Interviewer: The target is a DUF3887 domain-containing protein from Bacillaceae: MLLLLLSACGGTKVDEETSEKMIQQAEGVVQLLNDQQYEELVETFDSTLKKELTEERLKEIEPILEESGDLEKFEKSSVEEKDGHYIVVLVAKHANDQRIFTVTINKSNQVSGLFVK

The starting nanobody, numbered sequentially, is: QVQLVESGGGSVQAGGSLRLSCAASGSTSIVKTYGWFRQAPGKEREGVAALNAKSGNTYYADSVKGRFTVSLDNAKNTVYLQMNSLKPEDTALYYCAATTGLLFRMIPDSLFDYWGQGTQVTVSA

The predicted pose of the binder on its target:
């Protein structure tokens, strides 16, 4: 199953092998976040994100995830490359609803950004 | 849903300042993040600044860090962008945007659900 994320003017398509590697990495990041393993999660961040997304700020996500219940599976995914980052979008099914996670990963395989909806 | 109306654009000489306003109305309680974007002629729309509505945490594009400040007046449901030390390359149509998601660091426009019509900022040399 492959979901291509197309931006109006910006992203480029990523080959299938790289896409699968980035998806696996992003799924691991989301699992760490969902399990509140913040020390291990922060180890995946680039240096800028480590300064800006502290454990205290990561706790902002907890109410959202608590309402959703346990993460059950990733239903859809897509990868695009833009401005030197891989942008990975994951559609996750939780016990009570569906969430969208976006994980951006730099060319050194470090997480550079996170979005939860 | 959520309606966003920008104001405060105009013309200014390099080195000057402007303050943009974005009045939010409708179901604003669902908004978790406000953002400012800009689009110069012939270029892609780019994220400039974002603000988490609950925590007040802010994020900025590197090109504006230290010069621009985003803020929120919760009582008025109004988001501001204070732009100081303006340069000609800041010339663009500036958009206010909102999302029901939380973002950290990156400000991609594809993640925002609600958009204003934009306000023009022109910086002359």
């Amino acid at each position: 199953m492959l979901l291509l994320l197309l931006s109006a003017c910006g992203g480029t398509k990523v080959d299938e092998e790289t896409s699968e590697k980035m998806i696996q990495q992003a799924e691991g990041v989301v699992q760490l976040l969902n399990d509140q393993q913040y020390e291990e999660l922060v180890e995946t961040f680039d240096s800028t994100l480590k300064k800006e997304l502290t454990e205290e700020r990561l706790k902002e996500i907890e109410p959202i995830l608590e309402e959703s219940g346990d993460l059950e599976k990733f239903e859809k995914s897509s990868v695009e490359e833009k401005d030197g980052h891989y942008i990975v979008v994951l559609v996750a099914k939780h016990a009570n609803d569906q969430r969208i996670f976006t994980v951006t990963i730099n060319k050194s395989n470090q997480v550079s950004g996170l979005f939860v909806k | 849903q959520v309606q966003l109306v920008e104001s405060g654009g105009g013309s200014v000489q390099a080195g000057g300042s402007l303050r943009l306003s974005c009045a939010a109305s409708g179901s604003t309680s669902i908004v978790k993040t406000y953002g400012w974007f800009r689009q110069a002629p012939g270029k892609e729309r780019e994220g400039v600044a974002a603000l988490n509505a609950k925590s007040g945490n802010t994020y900025y594009a590197d090109s504006v860090k230290g010069r621009f400040t985003v803020s929120l007046d919760n009582a008025k449901n109004t988001v501001y962008l204070q732009m100081n030390s303006l340069k000609p390359e800041d010339t663009a149509l500036y958009y206010c945007a909102a999302t029901t998601g939380l973002l950290f660091r990156m400000i991609p426009d594809s993640l925002f659900d609600y958009w204003g019509q934009g306000t023009q900022v022109t910086v002359s040399a």

Designer: Every structure and binding effect here is computed, not measured.

Interviewer: Are phenylalanine 104 to tyrosine and methionine 106 to phenylalanine, both in CDR3, predicted to harm or help the complex?

Designer: To help, so this becomes the incumbent, the design to beat. Tyr104 keeps the packing against the target's Leu53, Ile61 and Leu114 and the backbone hydrogen bond to Leu114, and adds a hydrogen bond to Glu60. Phe106 extends beyond methionine's contact with target Thr104 to His85 and Ile87. This step alone can't divide the credit.

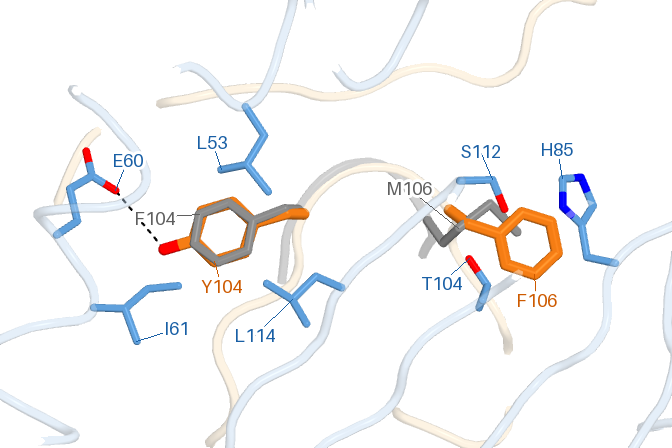
Phenylalanine 104 to tyrosine and methionine 106 to phenylalanine near target Glu60, His85 and Leu114, with old side chains gray, new ones orange and target residues blue. These views use one predicted model apiece and draw its polar contacts as dashes; the description keeps to bonds found in a majority of the models.

Interviewer: Good or bad for predicted binding: serine 55 to lysine, in CDR2?

Designer: Bad. Both residues only graze the target's Glu60. Despite the opposite charges, no salt bridge forms, and the contacts don't explain the decline.

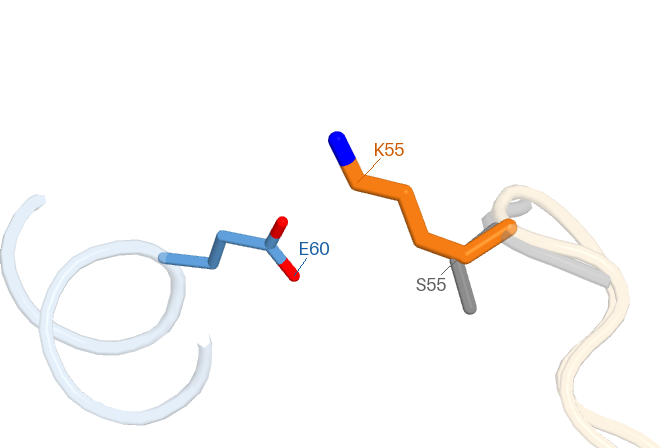
Serine 55 to lysine, beside target Glu60.

Interviewer: Suppose we change leucine 111 to tyrosine, in CDR3. Would we expect a poorer binder?

Designer: Yes, a poorer one. Both side chains rest against the target's Thr102 and Phe115, so the ring gains no new partner. Its bulk may be awkward here.

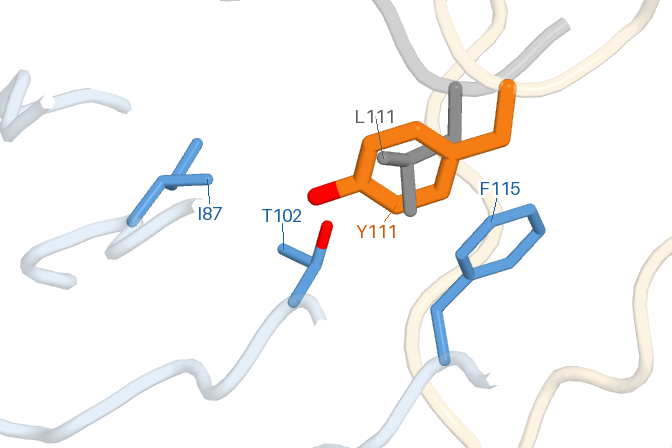
Leucine 111 to tyrosine, with target Ile87, Thr102 and Phe115.

Interviewer: Is leucine 111 to asparagine predicted to give the better binder?

Designer: Yes, and it becomes the incumbent. Asn111 stays against the target's Phe115 but gives up packing on Thr102, while the binder's Arg105 gains contact with target Ser112. A compact polar residue may let the loop settle better.

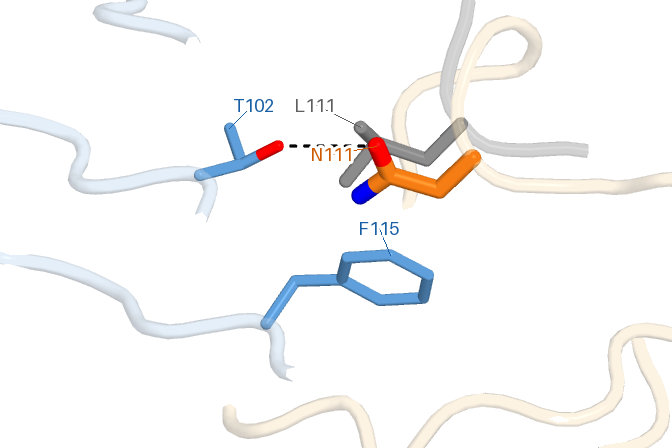
Leucine 111 to asparagine, with target Thr102 and Phe115.

Interviewer: What's the verdict on tyrosine 104 to phenylalanine?

Designer: Unfavourable, with weaker predicted binding. The ring keeps its hydrophobic contacts and the backbone bond survives, but the hydrogen bond to target Glu60 goes. Only the hydroxyl differs, which suggests that bond is valuable. Tyr104 stays.

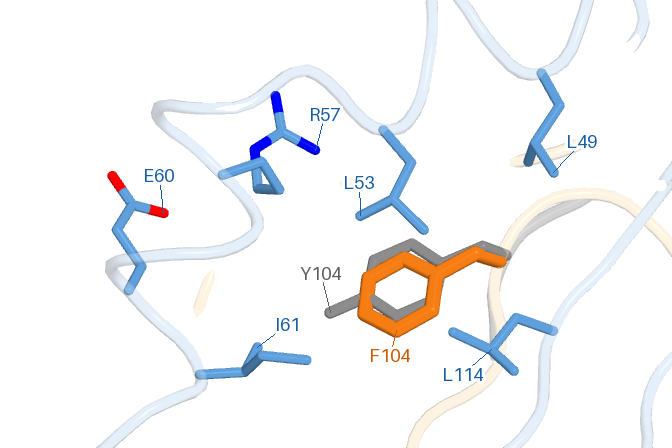
Tyrosine 104 to phenylalanine, among target Leu53, Glu60, Ile61 and Leu114.

Interviewer: Rank asparagine 57 to leucine, in CDR2, against the incumbent. Which binds more strongly?

Designer: The incumbent, by prediction. Leucine still lies against the target's Arg57, but has no polar group to keep asparagine's hydrogen bond to it, which is the likely cost.

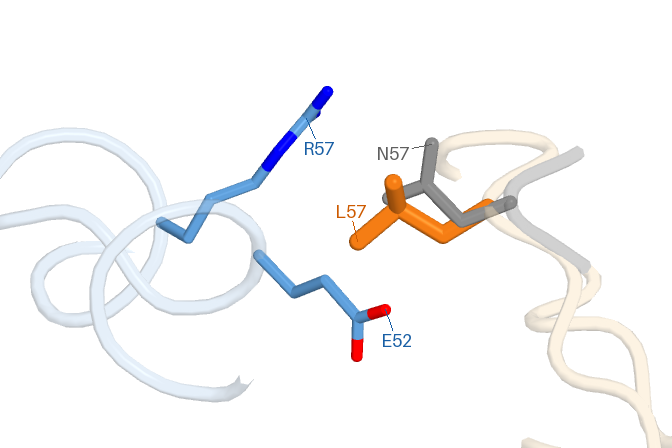
Asparagine 57 to leucine, with target Glu52 and Arg57.

Interviewer: Are glycine 101 to threonine and phenylalanine 106 to tyrosine, in CDR3, harmful or helpful together?

Designer: Very harmful in the prediction, which yields no reliable bound arrangement. In the incumbent, Gly101 skims the target's Phe115, Val116 and Lys117, and Phe106 lies against His85, Thr104 and Ser112. Threonine might crowd that strand or restrict the loop, but either substitution could be responsible.

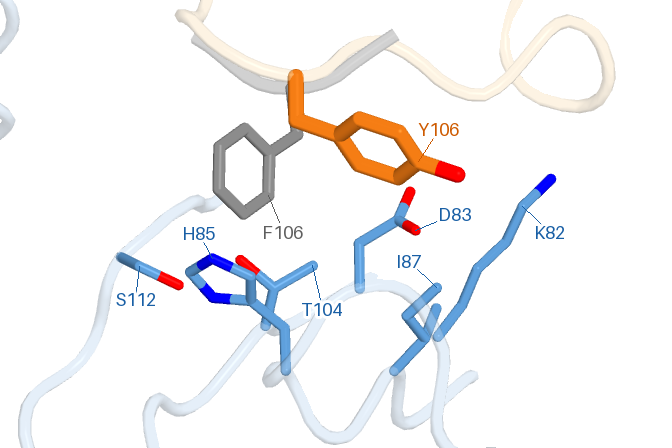
Phenylalanine 106 to tyrosine, with target His85, Ile87, Thr104 and Ser112.

Interviewer: Good or bad for binding: threonine 100 to tyrosine, also in CDR3?

Designer: Bad, by a large predicted margin. Threonine hardly reaches the target's Lys117, whereas tyrosine presses against it, and the binder's Phe106 picks up target Ile87. Those added contacts leave the drop unexplained.

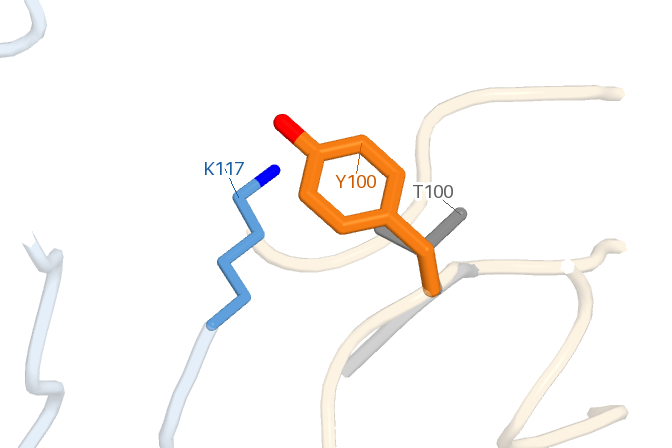
Threonine 100 to tyrosine, beside target Lys117.

Interviewer: With leucine 102 to valine in CDR3, would the binder be poorer?

Designer: Yes, it's predicted to be. Valine keeps the backbone hydrogen bond to target Val116 but seems too short to pack against Glu60 and Ile64. The binder also loses the Lys32 contact with Ile64 and the Tyr104 bond to Glu60, and its Asp109 replaces Glu44 in the salt bridge to target Lys82.

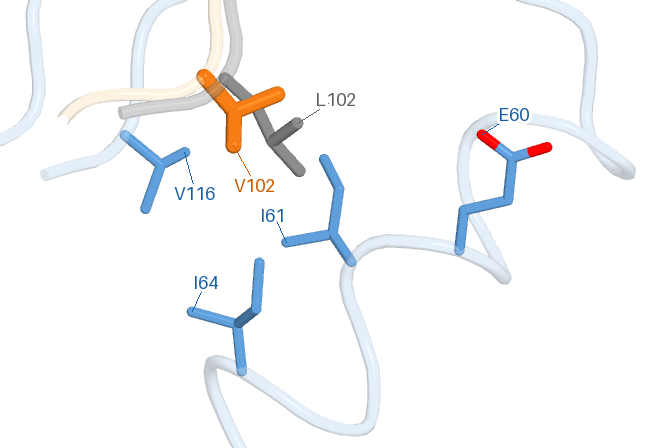
Leucine 102 to valine, with target Glu60, Ile61, Ile64 and Val116.

Interviewer: Do tyrosine 59 to tryptophan in CDR2 and threonine 99 to asparagine in CDR3 make a better binder?

Designer: No, one predicted to be far worse, with no dependable placement on the target. Tyr59 had rested on the target's Glu52, and Thr99 had brushed Phe115 and Lys117. The blame can't be assigned to either alone.

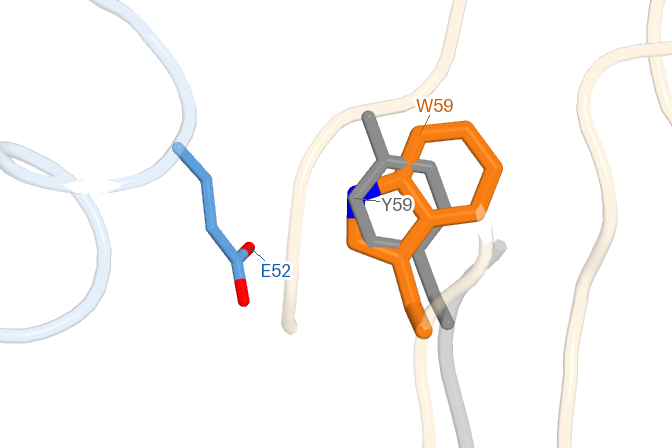
Tyrosine 59 to tryptophan, beside target Glu52.

Interviewer: What's the verdict on proline 108 to leucine, in CDR3?

Designer: Highly favourable: predicted binding improves greatly, giving a new incumbent. Proline made no lasting contact, whereas leucine packs against the target's Ile87, and the binder's Phe106 gains target Gly113. Pairing two hydrophobic side chains plausibly helps, and removing proline's backbone constraint may too.

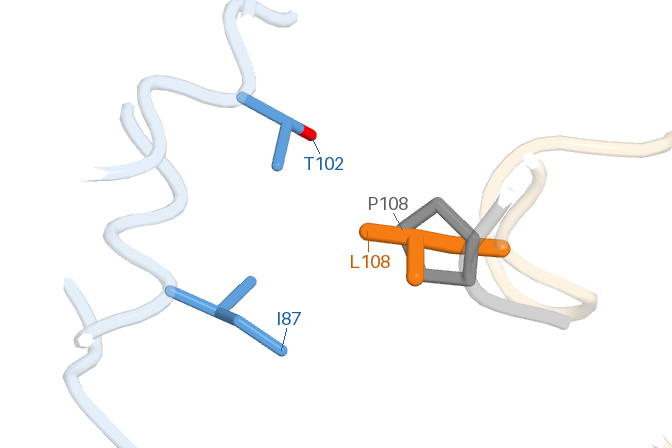
Proline 108 to leucine, with target Ile87 and Thr102.

Interviewer: Which ranks higher, phenylalanine 106 to isoleucine or the incumbent?

Designer: Neither; their predicted binding looks equivalent, so Phe106 stays. Isoleucine keeps the target's Thr104 but loses His85, Ser112 and Gly113. The ring's wider reach appears dispensable.

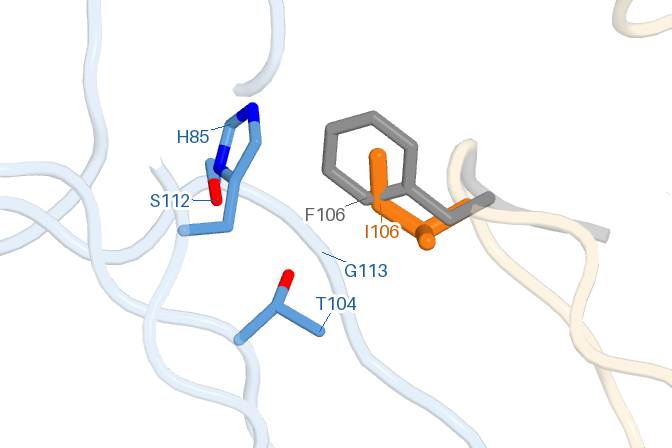
Phenylalanine 106 to isoleucine, with target His85, Thr104, Ser112 and Gly113.

Interviewer: Do threonine 100 to glutamate and arginine 105 to asparagine, in CDR3, harm or help?

Designer: They're predicted to harm. Glu100, like threonine, only grazes the target's Lys117. Asn105 keeps arginine's hydrogen bond to the target's Ser112 backbone, but loses the salt bridge to Asp46 and packing on Thr48 and Ser112. Elsewhere, the binder's Thr99 gains target Phe115, while its Glu44, Asn57 and Phe106 lose interactions. Losing arginine's reach and charge is a plausible cause, though it isn't isolated.

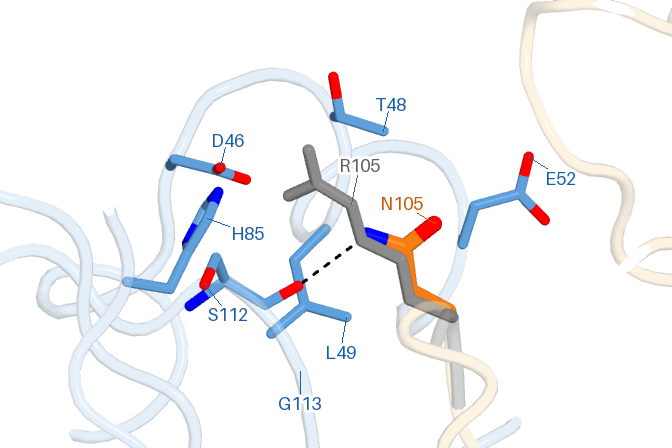
Arginine 105 to asparagine, with target Asp46, Thr48 and Ser112.

Interviewer: Good or bad: phenylalanine 106 to histidine?

Designer: Neither, in the prediction, so the incumbent stands. Histidine still lies against the target's His85 and Thr104, and trades packing on Ser112 and Gly113 for hydrogen bonding with Ser112, including its backbone. The exchange seems about even.

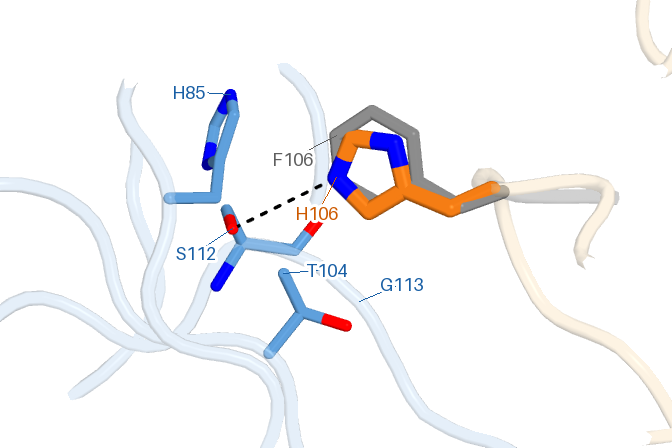
Phenylalanine 106 to histidine, with target His85, Thr104, Ser112 and Gly113.

Interviewer: Suppose we combine threonine 99 to glutamate with arginine 105 to threonine. Would the binder be poorer?

Designer: Yes, much poorer by prediction, with no convincing complex. Thr99 had only light contact with the target's Phe115 and Lys117, while Arg105 engaged Asp46, Thr48 and Ser112. Threonine can't supply that salt bridge, but the glutamate could also be at fault.

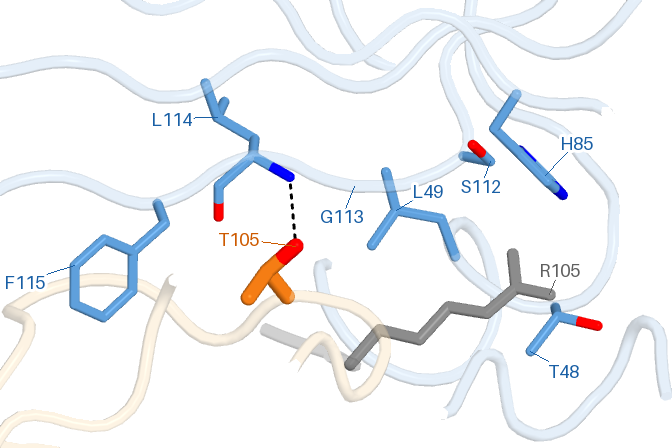
Arginine 105 to threonine, with target Thr48, Leu49 and Ser112.

Interviewer: Is asparagine 52 to isoleucine, in CDR2, predicted to bind better?

Designer: No, comparably, and it isn't kept. Both residues sit at the fringe of the target's Glu60, so swapping polar for hydrophobic probably changes little.

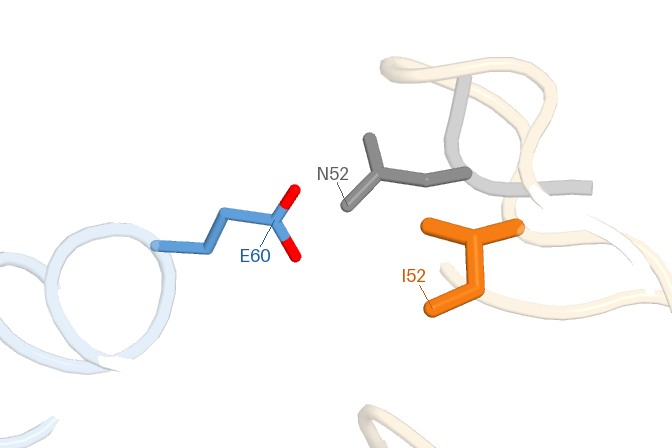
Asparagine 52 to isoleucine, beside target Glu60.

Interviewer: What's the verdict on leucine 102 to tryptophan?

Designer: Unfavourable, with weaker predicted binding. Tryptophan keeps the target's Glu60 and Ile64 and the backbone bond to Val116, but loses Ile61. The binder's Thr99 gains target Phe115, while Lys32 loses Ile64, as it did with valine. Leucine's size and shape seem to fit better than either replacement.

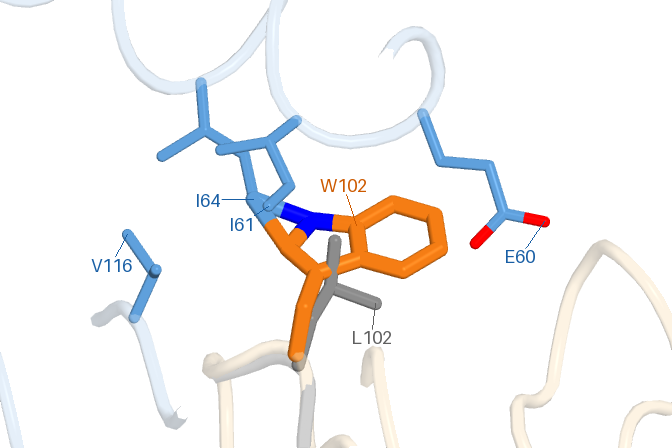
Leucine 102 to tryptophan, with target Glu60, Ile61, Ile64 and Val116.

Interviewer: Which design is best overall?

Designer: The one carrying Tyr104, Phe106, Leu108 and Asn111. It has a confidently modelled interface and is predicted to bind far better than the start.

Its sequence is: QVQLVESGGGSVQAGGSLRLSCAASGSTSIVKTYGWFRQAPGKEREGVAALNAKSGNTYYADSVKGRFTVSLDNAKNTVYLQMNSLKPEDTALYYCAATTGLLYRFILDSNFDYWGQGTQVTVSA

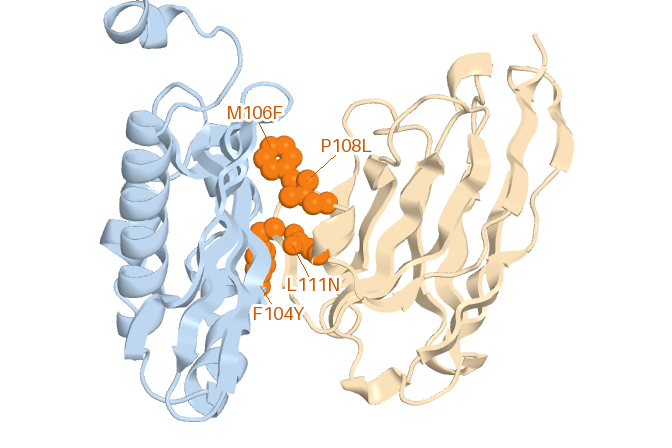
The final complex, target pale blue and binder pale orange, with side chains that differ from the start as orange spheres.

Interviewer: What does this target want from a binder?

Designer: The predictions favor a CDR3 whose backbone bonds to the target strand at Leu114 and Val116. On the helical side, they favor binder Leu102 against Ile61 and Ile64, and Tyr104, with its ring in a hydrophobic patch and its hydroxyl on Glu60. Binder Arg105 supplies a long, positive partner for Asp46. On the strands, they favor Leu108 against target Ile87 and a compact, polar Asn111, which hydrogen bonds to target Thr102 in the final model. Binder position 106 accepts phenylalanine, isoleucine or histidine.

Around that core, the binder's Asn57 hydrogen bonds to target Arg57 and Glu60, Lys32 and Tyr59 add packing, and Glu44 and Asp113 pair with target Lys82 and Lys117.

The predictions disfavor tyrosine at binder positions 100 and 111, valine or tryptophan at 102, lysine at 55, and removing the hydrogen-bonding groups at 57 and 104. Changes at 59, 99, 101 and 105 warrant caution, though they fared poorly only as parts of pairs.